Editing a minibinder against an actinomycete N-acetyltransferase

The target is an N-acetyltransferase family protein from Actinomycetes, possibly a single domain of it.

Target sequence: MVRTVLLRWPLPAARGSTRRSGGGLCLQSALPGSRAFRETVELSVAIDASCRGLGVGTSLYRALFDSIADEPIHVAVVGIAMPNDASVALHRKFGFTEVGTFHEYAVKDGQYLSSLWMERLL

Starting binder: SNAMLTMRLAGRVIIIYVSGDEVQVVNLDRASYASEEEFRDSVAYVEEVVASASDPNISVDDRGVVIATYRAPDGERRRAVFDGETAIINIFDD

The predicted pose of the binder on its target:
């Protein structure tokens, strides 16, 4: 049997999760869609704890660089919610370097979080 | 609960995720949408499906309509069609 449901977006339950990709907290973004930033990519990574240690971050980044290999992209930037030494190590593996930290930039579950920004010239 | 990387570039969002043992790539192009809000909501919808579903298979047609098949946390198989505002979801009995 097939049942049909209509859901109006956004869904109430999903808004409690903060992701860096657009469903939660977003920076004022002049990066996407702006002509001045047309050679810049902004990255957001979500890797569930159950997936850590399985090489999934490496697989995602290899697919990312393959996807833009023929694109005229000059720089990639990423904000990492800290502490997250594993994510920092992953990004360093792929040639990212630290730019700086926004201290207590976000709030999640009643806790202030800092955001470390990293970049890679391509 | 899937691993996901979202890449935002001028006029496009590319979402890369793992489903089963496979890396999947979804491309959303701003030019396919009538408004910035429909584009952003479609990106957010794809991200939500990847984050909450098992074995998602997602495609986007030339009108920007998102078509997703997945298993929801309740175990039921679903096929969703998202038009930038509303999802029409068919739920299949096992």
């Amino acid at each position: 049997m097939v049942r049909t449901v209509l859901l109006r977006w956004p869904l109430p339950a999903a808004r409690g999760s903060t992701r860096r990709s657009g469903g939660g907290l977003c920076l004022q973004s002049a990066l996407p869609g702006s002509r001045a930033f047309r050679e810049t990519v902004e990255l957001s990574v979500a890797i569930d704890a159950s997936c850590r240690g399985l090489g999934v971050g490496t697989s995602l980044y290899r697919a990312l660089f393959d996807s833009i290999a023929d694109e005229p992209i000059h720089v990639a930037v990423v904000g990492i919610a800290m502490p997250n030494d594993a994510s920092v190590a992953l990004h360093r593996k792929f040639g990212f370097t630290e730019v700086g930290t926004f201290h207590e930039y976000a709030v999640k579950d009643g806790q202030y979080l800092s955001s470390l920004w990293m970049e890679r010239l391509l | 609960s899937n691993a996901m990387l979202t890449m935002r570039l001028a006029g496009r969002v590319i979402i890369i995720y793992v489903s089963g043992d496979e890396v999947q790539v979804v491309n959303l192009d701003r030019a396919s949408y009538a408004s910035e809000e429909e584009f952003r909501d479609s990106v957010a919808y794809v991200e939500e499906v990847v984050a909450s579903a098992s074995d998602p298979n997602i495609s986007v047609d030339d009108r920007g309509v998102v078509i997703a098949t997945y298993r929801a946390p309740d175990g039921e198989r679903r096929r969703a069609v998202f038009d930038g505002e509303t999802a029409i979801i068919n739920i299949f009995d096992d």

All structures and outcomes here are computed by a predictive model, and none has been measured.

Q: In the first trial, what does E48Q do in the binder's helix?

A: It ranks about level with the starting design, which remains the reference, the best design so far. Binder E48 rests against target W9. Glutamine keeps that contact, reaches target A13 and hydrogen-bonds to the backbone of target P12. Elsewhere, binder Y45 gains target L11 while binder I89 loses its side-chain contact with target L7. The negative charge at position 48 appears dispensable.

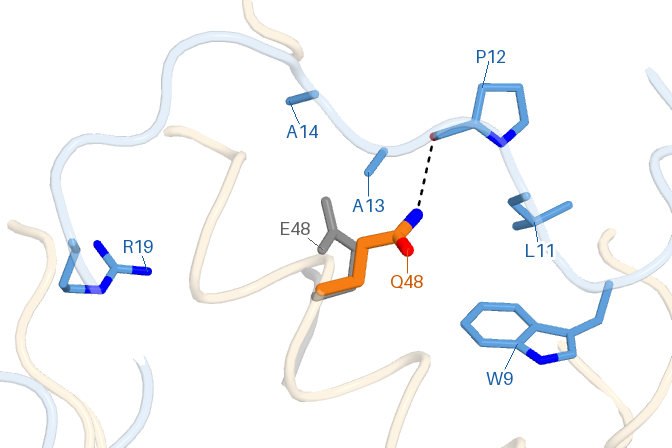
E48Q is shown near target W9, P12 and A13, with the old side chain gray, the new one orange and the target's residues blue. Each close-up shows one of several predicted models, with close polar atoms joined by dashes; the text goes by what most predictions agree on, which may be fewer bonds.

Q: What happens when A3Y/L5F puts aromatic rings on the binder's first strand?

A: The predicted effect is strongly negative, and the edits are dropped. In the reference, binder A3 fits against target I47 and V56, and binder L5 lies among target V45, L60, Y61 and L64. The variant cannot be placed reliably on the target. The larger rings may crowd this hydrophobic surface, though the trial cannot tell us which edit is responsible.

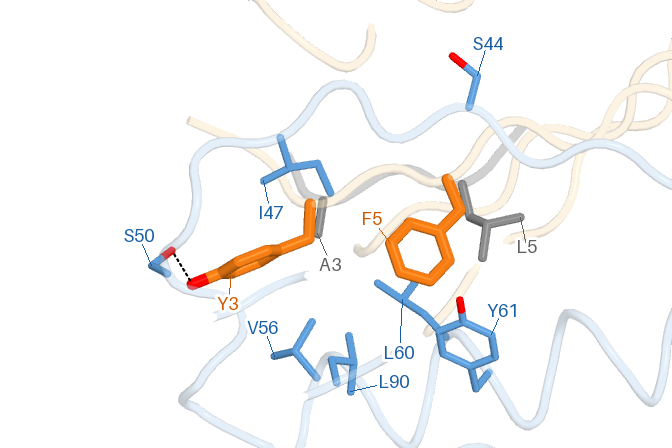
A3Y/L5F is shown with target I47, V56, L60 and Y61.

Q: How does E47D, which shortens an acidic side chain in the binder's helix, fare?

A: It ranks far lower and is discarded. Binder E47 only grazes target S21, yet with aspartate the model finds no convincing arrangement of the complex. So faint a contact does not explain the loss. Aspartate generally suits helices less well than glutamate, so an effect on the binder's own fold is one possibility.

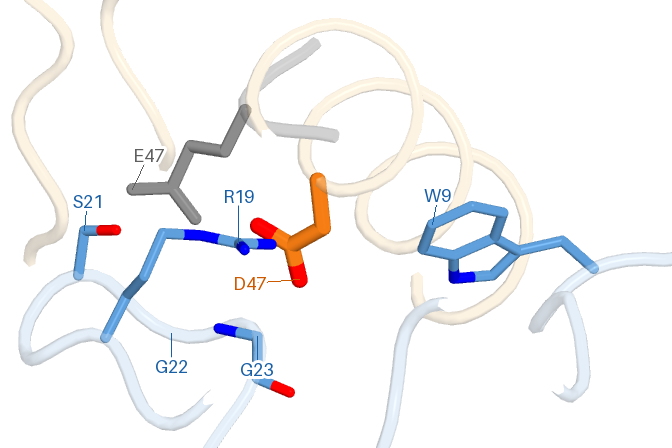
E47D is shown with the variant laid onto the earlier design's pose, near target W9, R19 and S21.

Q: What about N90T, in the binder's last strand?

A: The predicted effect is neutral, and the reference stands. Binder N90 leans on target V2 and hydrogen-bonds to target T4, whereas threonine only brushes target V2, R3 and T4. Binder N2 gains backbone pairing with target D48, and binder D41 loses touch with target W9. The asparagine's hydrogen bond does not seem essential.

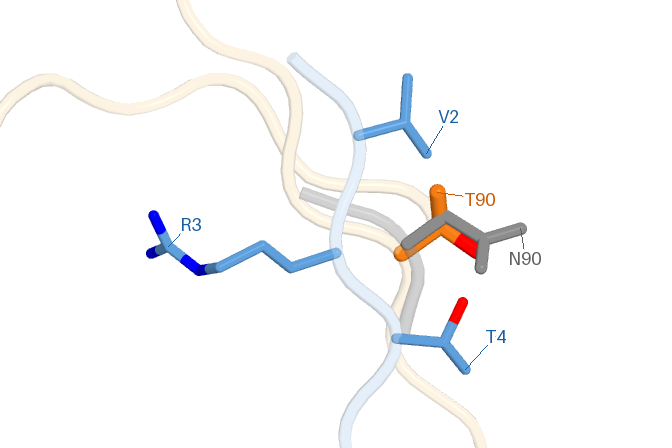
N90T is shown beside target V2, R3 and T4.

Q: What follows from L5P, a proline in the binder's first strand?

A: The variant ranks about the same and is not adopted. Its pose is different, however, and the proline has no consistent target contact, where leucine met target V45, L60, Y61 and L64. Proline lacks a backbone NH and tends to disrupt strands, which may explain the shift. A tie in another pose does not show that the original interface can spare L5.

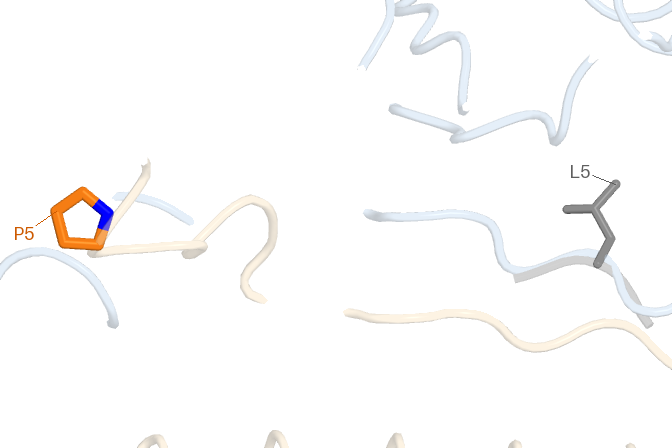
L5P is shown with the old binder laid onto the new pose, and no target residue is close enough to be drawn.

Q: How does the first strand respond to the acidic pair A3E/M4D?

A: By the model, this variant is much less likely to bind, so it is set aside. No dependable pose emerges. In the reference, binder A3 faces hydrophobic target I47 and V56, and binder M4 pairs its backbone with target A46. A charge could be costly at position 3, and aspartate is a poor strand former at position 4, but the two edits are not separated here.

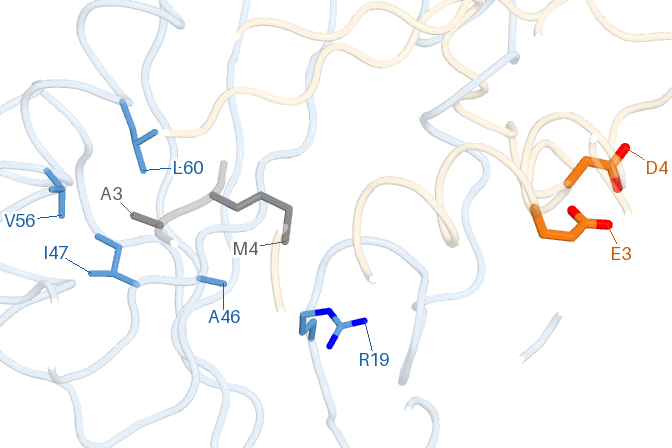
A3E/M4D is shown with the variant laid onto the earlier design's pose, near target A46, I47 and V56.

Q: What comes of A51R/I88T, one edit in the binder's helix and one in its last strand?

A: The pair outperforms the reference in silico, and both edits are carried forward as the new reference. Position 51 has no lasting target contact as either alanine or arginine. Threonine at 88 sits against target L6 as isoleucine did, and it keeps the branched shape that suits a strand. Farther away, binder N2 gains backbone pairing with target D48. That pairing also appeared with N90T without any benefit, so the contacts leave the gain unexplained, and neither edit can take the credit alone.

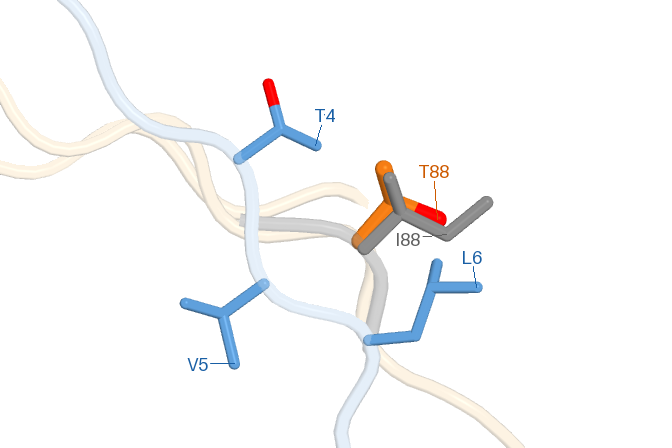
I88T is shown beside target T4, V5 and L6.

Q: What does A3E do by itself?

A: It is expected to reduce affinity sharply and is not kept. Binder A3 contacts target I47 in this reference. Glutamate contacts both I47 and V56, binder M4 gains a contact with target A46, and binder R8 gains a hydrogen bond to target S44, while binder N2 loses its pairing with target D48. The likely cost is a carboxylate pressed against hydrophobic side chains, which cannot replace the water it gives up. More contacts need not mean a better design.

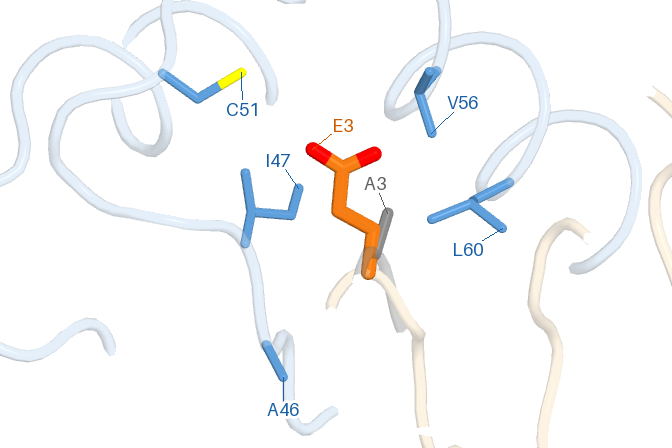
A3E is shown with target A46, I47, V56 and L60.

Q: Where does E85G/T86W, at the entrance to the binder's last strand, rank?

A: It ranks alongside the reference, which is retained. Glycine gives up the salt bridge and side-chain contact that binder E85 makes with target R8, but keeps the backbone hydrogen bond to target W9. Tryptophan spreads across target L6, L7 and R8, where threonine met only L6, and binder T88 loses its own contact with L6. Either these changes offset each other or none matters much.

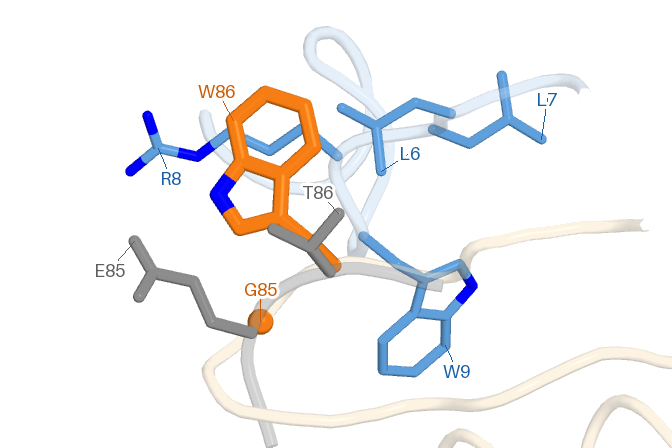
E85G/T86W is shown with target L6, L7, R8 and W9.

Q: And E85G alone?

A: Predicted affinity is essentially unchanged, so the reference stays. Again the salt bridge to target R8 disappears while the backbone bond to target W9 survives. That salt bridge therefore seems to contribute little, and the tryptophan in the previous trial had no evident loss to make up for.

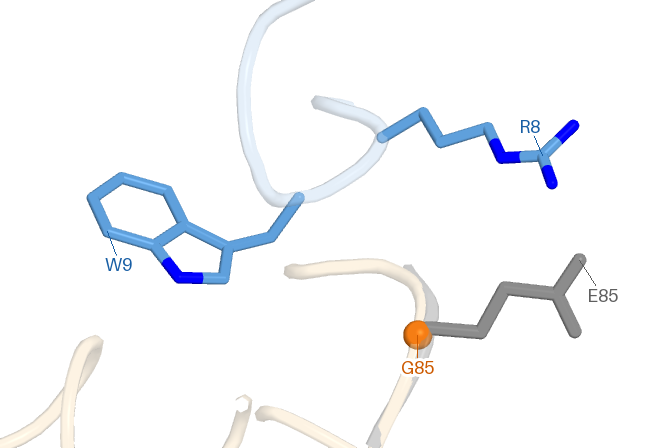
E85G is shown next to target R8 and W9.

Q: What is the effect of D41R/E48D in the binder's helix?

A: The pair performs on a par with the reference in silico and is left behind. Binder D41 touches target W9 and, in this reference, forms a salt bridge with target R20. Arginine keeps only the W9 contact. Position 48 leaves W9 and just skims target R20. Binder Y45 shifts from W9 to target L11, which binder F82 and A87 also reach. This region seems able to trade one set of contacts for another.

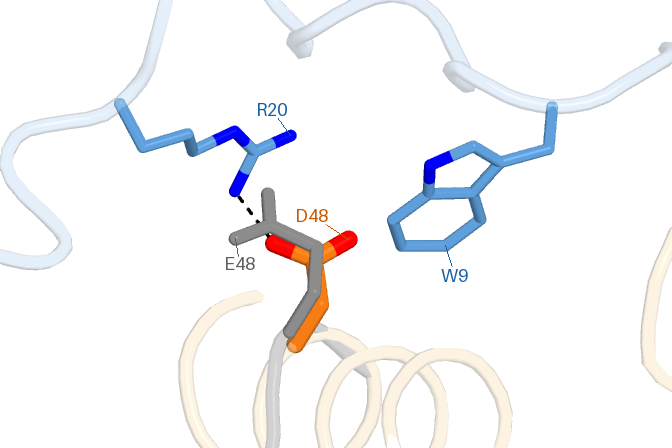
E48D is shown with target W9 and R20.

Q: What happens with M7N/A87S, which places polar side chains in the binder's first and last strands?

A: The variant underperforms badly in silico and is rejected. The model cannot settle on a bound arrangement. In the reference, binder M7 nestles among target V41, L43, L64 and I68, while binder A87 pairs with target L7 through its backbone. Serine could in principle keep that pairing, so the polar asparagine in a greasy site is the likelier cause, although neither edit is tested alone.

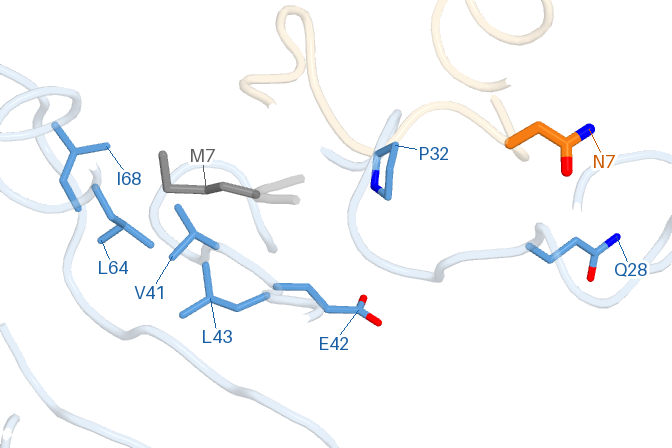
M7N is shown with the variant laid onto the earlier design's pose, among target V41, L43, L64 and I68.

Q: How does I14R, in the binder's second strand, compare?

A: It ranks higher and becomes the reference, joining A51R/I88T. Binder I14 has no persistent target contact. Arginine lies against target S67, hydrogen-bonds to both its side chain and its backbone, and forms a salt bridge with target E71. Binder L9 also gains target E39 and I73, while binder D93 loses a salt bridge with target R3. A long, positively charged hydrogen-bond donor plausibly suits this spot, where a target helix ends beside an acidic residue.

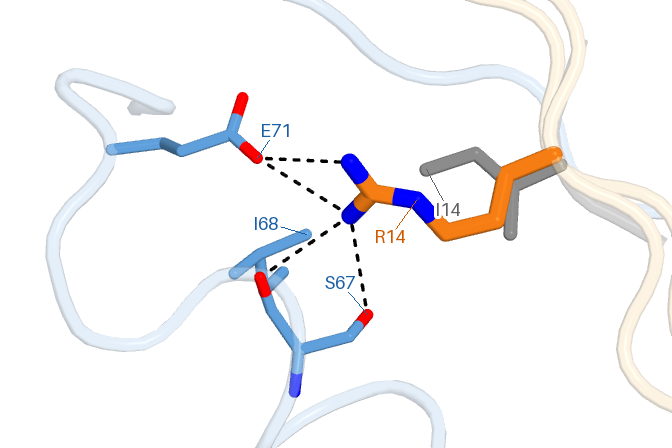
I14R is shown with target S67, I68 and E71.

Q: What does L9R/E85G do, with its arginine at the end of the binder's first strand?

A: The ranking hardly moves, and the edits are not taken up. Binder L9 contacts target E39, T40, V41 and I73. Arginine keeps V41 and I73, hydrogen-bonds to the backbones of target R38 and P72, and forms a salt bridge with target E71. Glycine at 85 again loses the bridge to target R8. Since binder R12 and R14 already engage E71, another arginine may have little to add.

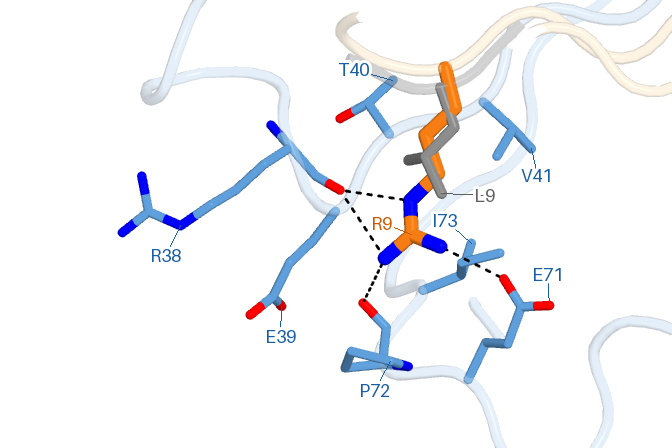
L9R is shown with target R38, V41, E71, P72 and I73.

Q: What if R14Y puts a tyrosine in the binder's second strand?

A: The predicted effect is large and negative, so arginine stays. Tyrosine hydrogen-bonds to target E71, but the salt bridge and all the contacts with target S67 are gone, and binder I16 loses target A63. Taken with the isoleucine result, this suggests that bulk or a simple hydrogen bond is not enough here, and that arginine's charge and flexible reach are what count.

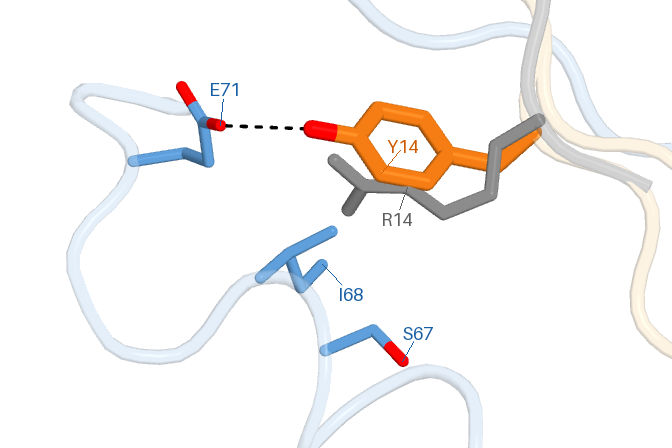
R14Y is shown with target S67, I68 and E71.

Q: How does E48D fare on its own?

A: By the model, it is about as likely to bind as the reference, which is kept. Aspartate holds the contact with target W9 and adds a salt bridge with target R19, and binder D93 regains its bridge to target R3. These bridges bring no net benefit, perhaps because water competes well for surface charges.

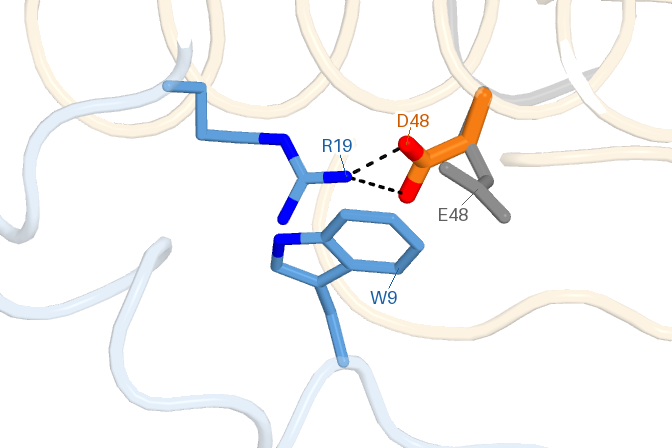
E48D is shown beside target W9 and R19.

Q: What does reversing a charge in the binder's helix with R51E do?

A: No real change in affinity is expected, and R51 remains. Arginine makes only glancing contact with target R19, and glutamate is similarly marginal against target R19, R20 and A46. Either charge is tolerated, so the earlier gain from A51R/I88T probably does not depend on a positive charge here.

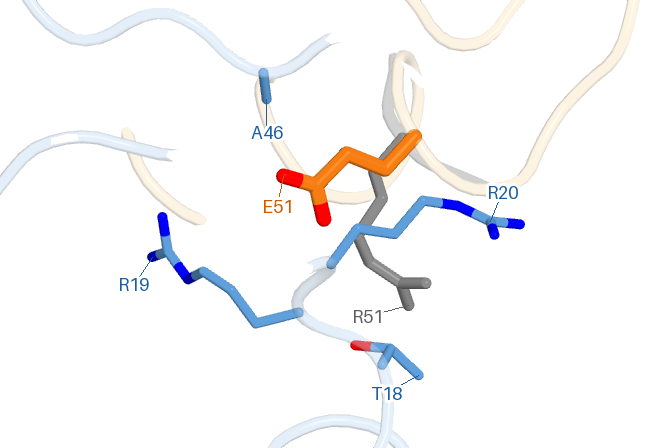
R51E is shown near target R19, R20 and A46.

Q: And N90E, in the binder's last strand?

A: It ties with the reference in silico and is not carried forward. Glutamate stays against target V2 but loses the hydrogen bond to target T4, and binder N2 loses its side-chain contact with target D48. As with threonine, the bond to T4 appears optional.

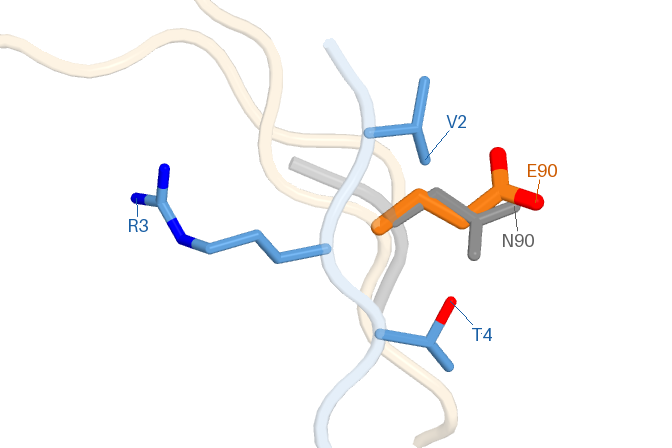
N90E is shown beside target V2, R3 and T4.

The best design overall carries I14R/A51R/I88T. It ranks far higher than the starting binder, and its interface is predicted with confidence.

Final binder: SNAMLTMRLAGRVRIIYVSGDEVQVVNLDRASYASEEEFRDSVAYVEEVVRSASDPNISVDDRGVVIATYRAPDGERRRAVFDGETATINIFDD

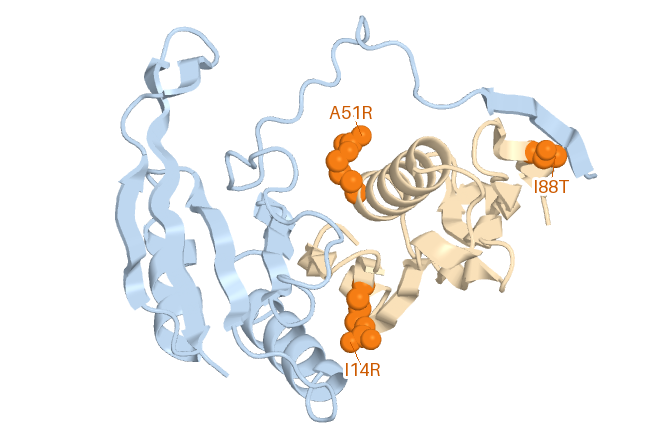
The whole final complex is shown with the target pale blue, the binder pale orange and the side chains that differ from the start as orange spheres.

So what does this target want from a binder? The predictions favor two binder strands that pair with the target's backbone. Binder N2, M4, T6 and R8 run along target D48, A46, S44 and E42, while binder A87, I89, I91 and D93 run along target L7, V5, R3 and M1. Hydrophobic side chains fill in beside the first strand: a small alanine at 3 against target I47, L5 and I16 against the helix bearing target L60 and L64, and M7 among target V41, L43, L64 and I68. At the polar end of that helix, arginine at binder position 14 is favored, facing target S67 and E71. The edits A51R/I88T are supported only as a pair.

Binder positions 48, 51, 85 and 90 accept the substitutions tried, and gaining or losing salt bridges at 48 or 85 makes little predicted difference. The predictions argue against glutamate at 3, aspartate at 47 and tyrosine at 14, and against the combinations A3Y/L5F, A3E/M4D and M7N/A87S. Proline at 5 is best avoided if the modelled pose is to be preserved.